# Side-chain swaps in a minibinder against a P-II family nitrogen regulator

The starting design was a 73-residue minibinder modelled against a P-II family nitrogen regulator from *Candidatus* Epulonipiscium sp.

Target sequence: MTKGYVLFIILNHVKDVKRVMSILKKYGAQATMMDTLGAASLYEKQEAYDTMIAGRRQSLGQGKKYNKTIFTVLSTEEAVVKIMDEVEEYLGITPDSLGRGFLFTIPMYTFRGIQK

Starting binder sequence: DDEEFVEIDLGGGASIRARLEDAEEAFRRARVFGAKTAEEALERIIEIFSDGDNPPFVASLIELLELIRRRSQ

This is the structural model for those sequences.
């Protein structure tokens, strides 16, 4: 029996974080954010080297593909669908277009841990 | 496989327990660029998260990918 859902929202651009967080707040969802730099790993050494030469280490990973990941735990499928629909619309995600990110949800049997 | 389960560590002391078929379906439905199967989607998602700050999550996804690969044999 499914006890809830974990919804993941992966954003290609950090500029989209504010709007997505606003959508989550509208539906009463609490979110956890993490940095994701996986898309940059193929040229990580080249990008780090170029940034160090330019003297701009702090900005290396920001604005890169899949820069931010947000997840939220939701109790109902209805909440999941409503949030996914609105976020997908904002990001331009359709069956024919990848848009500016992607989402997935995992129905869960048990959740452990209380993290903000 | 009657109720086969997986644990997915979310990091920070949080984790979920999900039915394997539910997790597989979730990744099959993910609209990850160029992915048509759960295996393909997981490979790309693992790549995205592999350079991030959440190694336990990545390890959980790798284990899930291995389970899915084994079942398709």
């Amino acid at each position: 029996m499914t006890k809830g859902y974990v919804l993941f929202i992966i954003l290609n651009h950090v500029k989209d974080v504010k709007r997505v967080m606003s959508i989550l707040k509208k539906y009463g969802a609490q979110a956890t954010m993490m940095d994701t730099l996986g898309a940059a790993s193929l040229y990580e050494k080249q990008e780090a080297y170029d940034t160090m030469i330019a003297g701009r280490r702090q900005s290396l990973g920001q604005g890169k593909k899949y820069n931010k990941t947000i997840f939220t735990v939701l109790s109902t499928e209805e909440a999941v669908v409503k949030i996914m629909d609105e976020v997908e619309e904002y990001l331009g995600i359709t069956p024919d277009s990848l848009g500016r990110g992607f989402l997935f949800t995992i129905p869960m049997y048990t959740f452990r841990g209380i993290q903000k | 496989d009657d109720e086969e389960f997986v644990e997915i560590d979310l990091g920070g002391g949080a984790s979920i327990r999900a039915r394997l078929e539910d997790a597989e379906e979730a990744f099959r439905r993910a609209r990850v660029f160029g992915a048509k199967t759960a295996e393909e989607a997981l490979e790309r998602i693992i790549e995205i998260f592999s350079d991030g700050d959440n190694p336990p999550f990545v390890a959980s996804l790798i284990e899930l990918l291995e389970l899915i690969r084994r079942r398709s044999q």

The binder's second strand paired with a target strand, S15 and R17 making backbone hydrogen bonds to target Y109, T110 and R112. Its helices lay across the target's largely hydrophobic sheet, including target F8, I10, F102, F104 and I106.

Each variant was compared with its parent, the best design at that point. All structures and changes in binding were computed, and none was checked by experiment. Residues belong to the binder unless assigned to the target.

## A14M

A14, on the second strand, rested against target F111. With methionine there, the predicted verdict was improved binding, and this variant became the parent. M14 kept that contact and also reached target F71 and G113, suggesting that the long, flexible side chain covered nonpolar surface beyond alanine's reach.

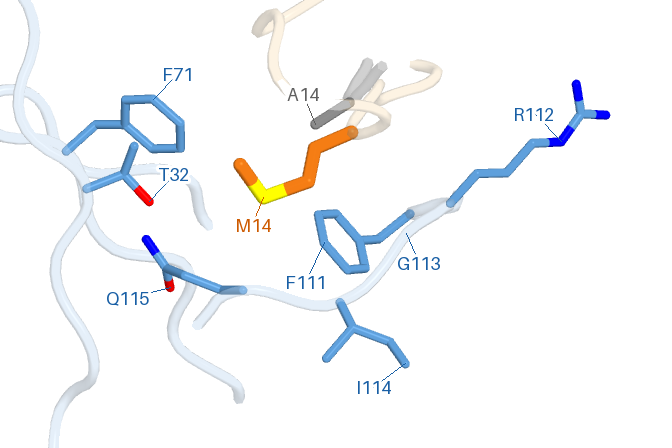
A14M near target F71, F111 and G113, with the old side chain gray, the new one orange and target residues blue. Throughout, dashed lines are the polar contacts of just the one model drawn; the description keeps to bonds found in a majority of the models.

## F33Y

Loop residue F33 lay against target L98. The swap to tyrosine was judged neutral for predicted binding and was not kept. Y33 added target Y43 and Q46 as neighbours, but the wider contact brought no evident benefit.

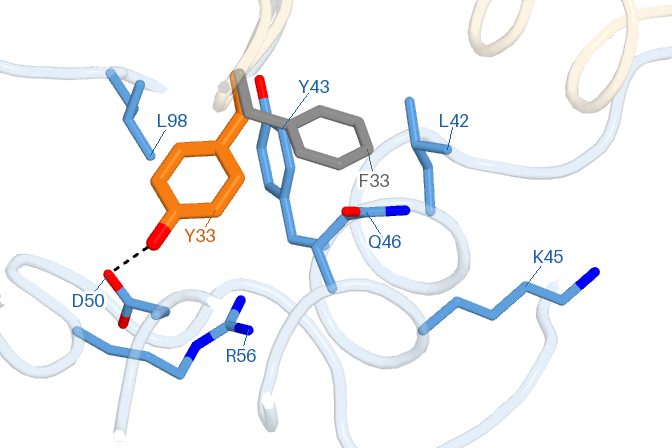
F33Y beside target Y43, Q46 and L98.

## G52S

G52, in the loop after the second helix, only grazed target D35 and T36. Serine, placed in the parent, left predicted binding about where it was. It remained just as peripheral, which probably explained the lack of effect.

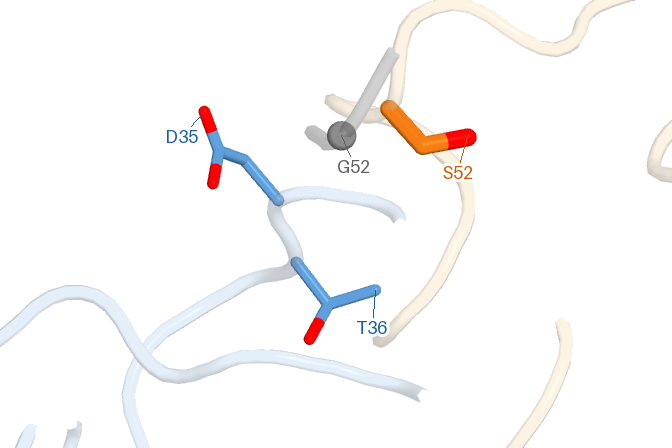
G52S with target D35 and T36.

## F5M

F5, on the first strand, leaned on target Y109. Introducing methionine left the expected affinity essentially unchanged. M5 met the same tyrosine, so this contact apparently did not require an aromatic ring.

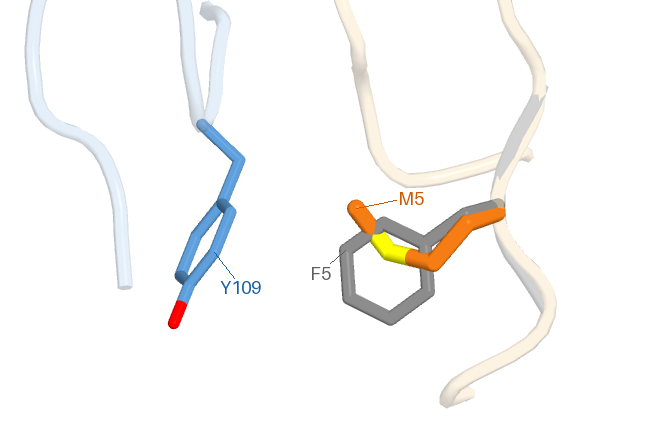
F5M next to target Y109.

## D51N

In the parent, loop residue D51 formed a salt bridge with target K64. The variant carrying asparagine matched the parent in modelled binding. N51 lost the bridge and settled against target L37, implying that the charge pair was either worth little or compensated.

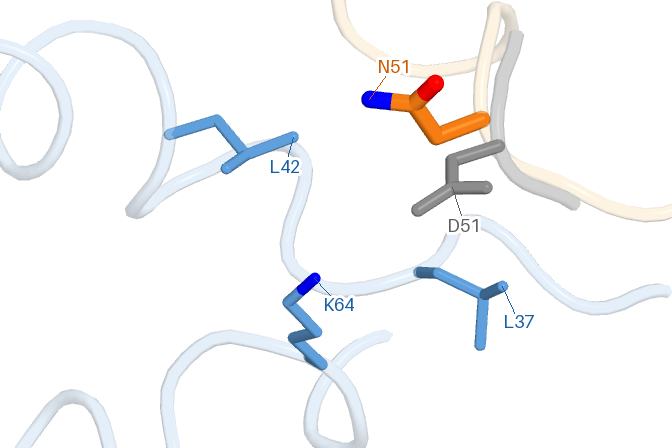
D51N with target L37, L42 and K64.

## E47D

E47, on the second helix, brushed target L37 and K45. When it was shortened to aspartate, the computed verdict was no appreciable change. D47 had no persistent target contact, but there had probably been little to lose.

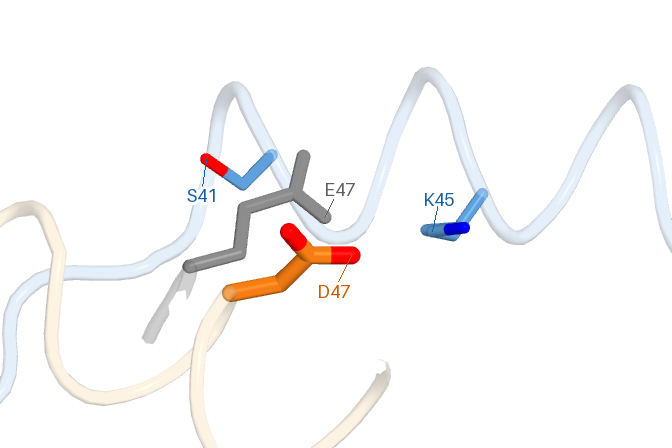
E47D near target S41 and K45.

## F49Y and F57K

F49, on the second helix, contacted target I10, M34, T36 and T69, while F57, on the third, contacted target F8 and M34. Swapping them for tyrosine and lysine, respectively, was a heavy loser for predicted binding. Y49 only skimmed the surface, and K57 made no lasting contact. A hydroxyl and a charge were probably costly to bury on this mostly nonpolar patch, although neither swap could be blamed individually.

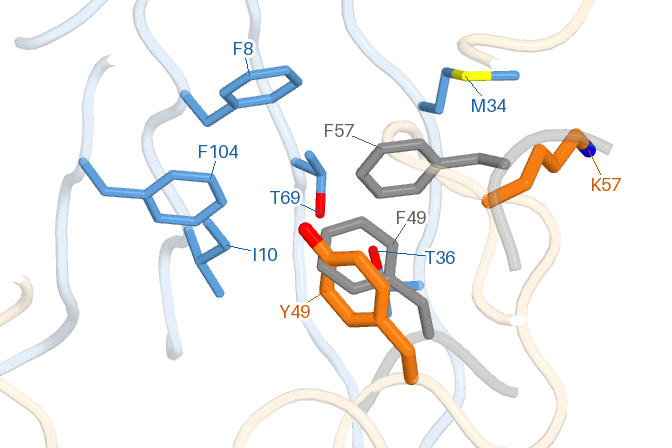
F49Y and F57K among target F8, I10, M34, T36 and T69.

## D51Q

This swap replaced D51, the partner of target K64, with the longer, uncharged glutamine. Placed in the parent, it did not noticeably shift computed binding. Like asparagine, Q51 lay against target L37, again suggesting a dispensable salt bridge.

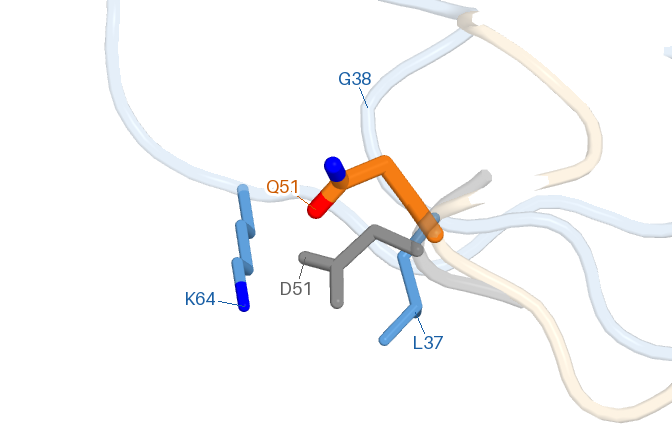
D51Q with target L37, G38 and K64.

## R31Y

Loop residue R31 hydrogen-bonded to the target backbone at T94 and P95. Introducing tyrosine left predicted affinity much the same. Y31 gave up those bonds and only lightly met target Y43 and F102; perhaps competition from water had made the bonds worth little.

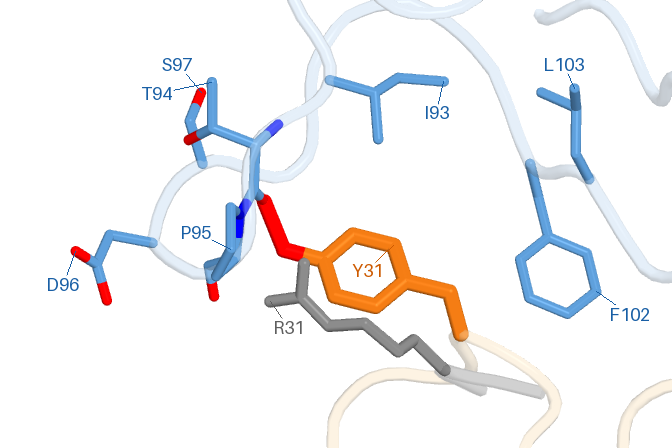
R31Y near target T94, P95 and F102.

## I16T

I16, on the second strand, nestled among target V6, I106 and M108. The binder carrying threonine underperformed the parent in predicted binding. T16 kept target V6 and hydrogen-bonded to the backbone of target T110, but lost the other hydrophobic partners. The new bond apparently could not repay the lost packing.

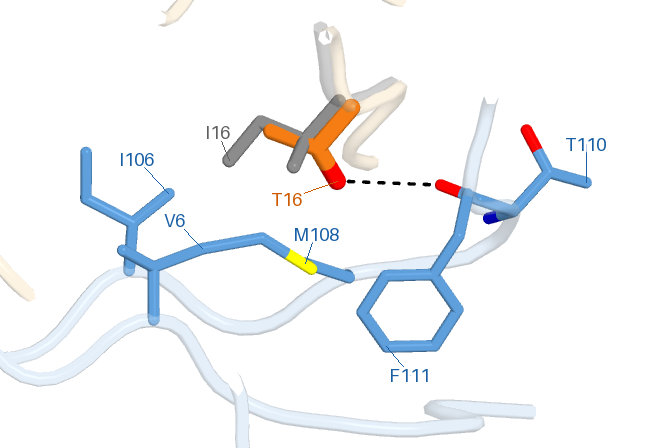
I16T among target V6, I106, M108 and T110.

## I48A

I48, on the second helix, pressed against target T36 and F102. With alanine substituted, the modelled verdict was impaired binding. A48 made only glancing contact with target T36 through A39, and the backbone bond from D53 to target D35 disappeared. A methyl group was probably too small to fill the space.

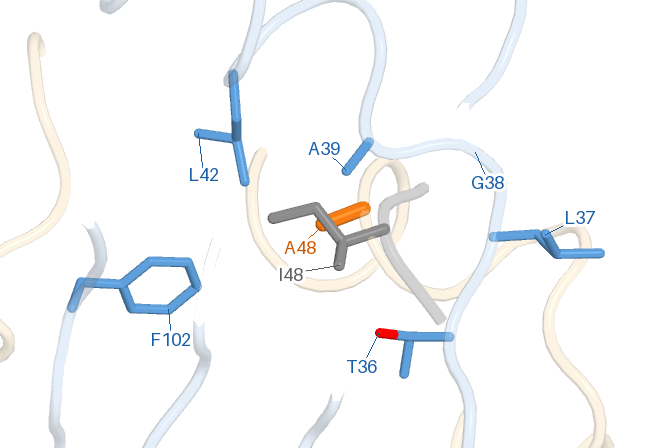
I48A with target T36, L37, G38, A39 and F102.

## I16K

Lysine next replaced I16, the neighbour of target V6, I106 and M108. This swap was a loser for predicted binding by a wide margin. The complex could not be modelled reliably, so no new contacts could be assigned. Burying a charge in that hydrophobic cluster was a plausible cause, consistent with the smaller loss from threonine.

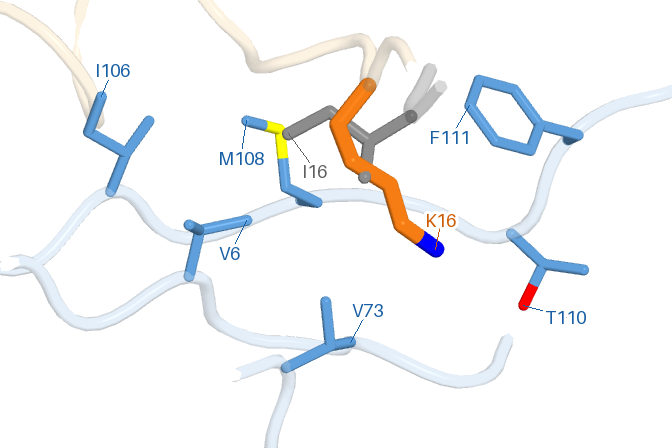
I16K with target V6, V73, I106 and M108.

## D51S

Here D51, with its bridge to target K64, gave way to the smaller serine. In the parent, this swap left expected binding roughly in place. S51 also touched target L37, so all three uncharged polar replacements pointed to a tolerant position. None was retained.

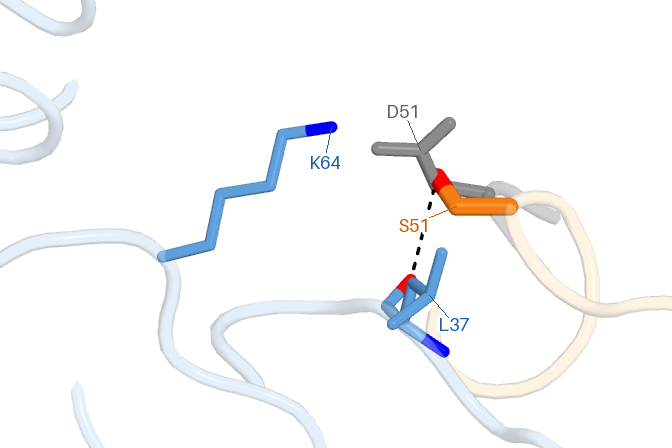
D51S beside target L37 and K64.

## A30G

A30, on the first helix, sat against target F104. Introducing glycine decreased the predicted affinity. G30 had no stable target contact, and A26 lost its packing against target I106. Both the missing methyl group and glycine's tendency to loosen helices may have contributed.

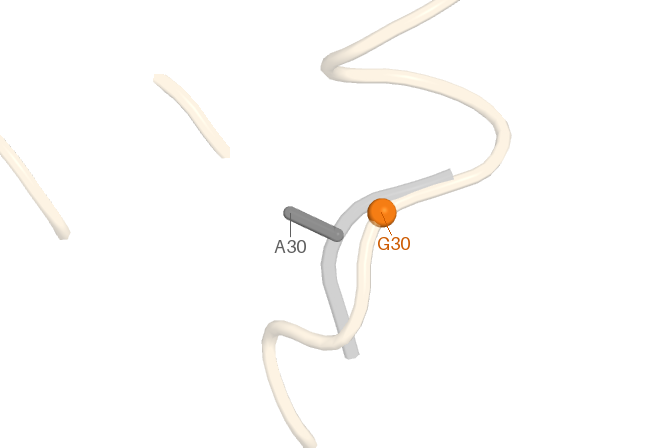
A30G, with the old binder laid onto the new pose and no target residue close enough to draw.

## A18T and F33P

The parent still carried only A14M. Its A18, on the second strand, grazed target I106 through Y109, and F33 touched target L98. The variant carrying both A18T and F33P outperformed it in computed binding and became the new parent. T18 packed against target I106 and hydrogen-bonded to the backbone of target P107, while P33 kept contact with target L98. Threonine's methyl and hydroxyl may have suited this mixed surface, and proline may have stiffened the loop, but their contributions were not separated.

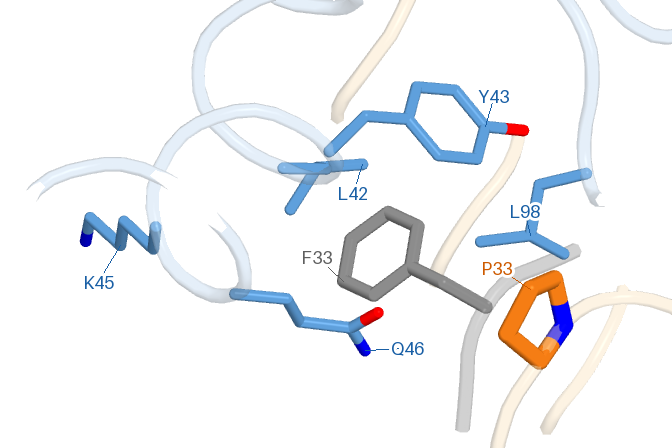
F33P near target Y43, Q46 and L98.

## A26N

In the new parent, A26 on the first helix scarcely reached target T105, I106 and P107. With asparagine introduced, the predicted verdict was improvement, and the swap was kept. N26 hydrogen-bonded to both the backbone and side chain of target T105 and rested on target P107. Its amide probably satisfied polar groups that alanine could not.

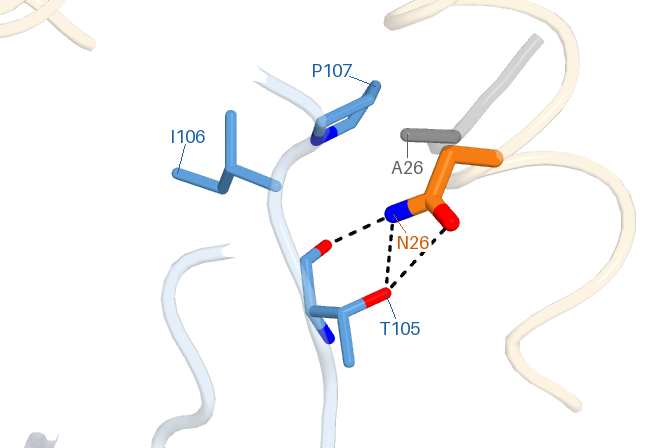
A26N with target T105, I106 and P107.

## The resulting design

The best design combined A14M, A18T, A26N and F33P. It had a confidently modelled interface and was predicted to bind far better than the start.

Final binder sequence: DDEEFVEIDLGGGMSIRTRLEDAEENFRRARVPGAKTAEEALERIIEIFSDGDNPPFVASLIELLELIRRRSQ

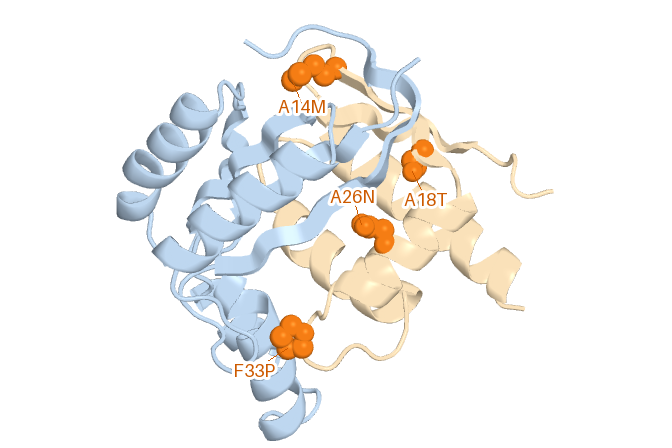
The final complex, with the target pale blue, the binder pale orange and the side chains changed from the start as orange spheres.

## What the target wanted from a binder

The predictions favored a paired strand flanked by hydrophobic packing: a long nonpolar side chain at binder position 14, isoleucines at 16 and 48, alanine over glycine at 30, and phenylalanines at 49 and 57, which were tested only together. Polar groups were favored where they added hydrogen bonds along with packing, as with asparagine at 26 and possibly threonine at 18, the latter alongside proline at 33.

Positions 5, 31, 47, 51 and 52 tolerated the swaps tried without predicted gain. The changes to avoid were trimming well-packed side chains and putting polar groups, especially charges, against the target's hydrophobic sheet.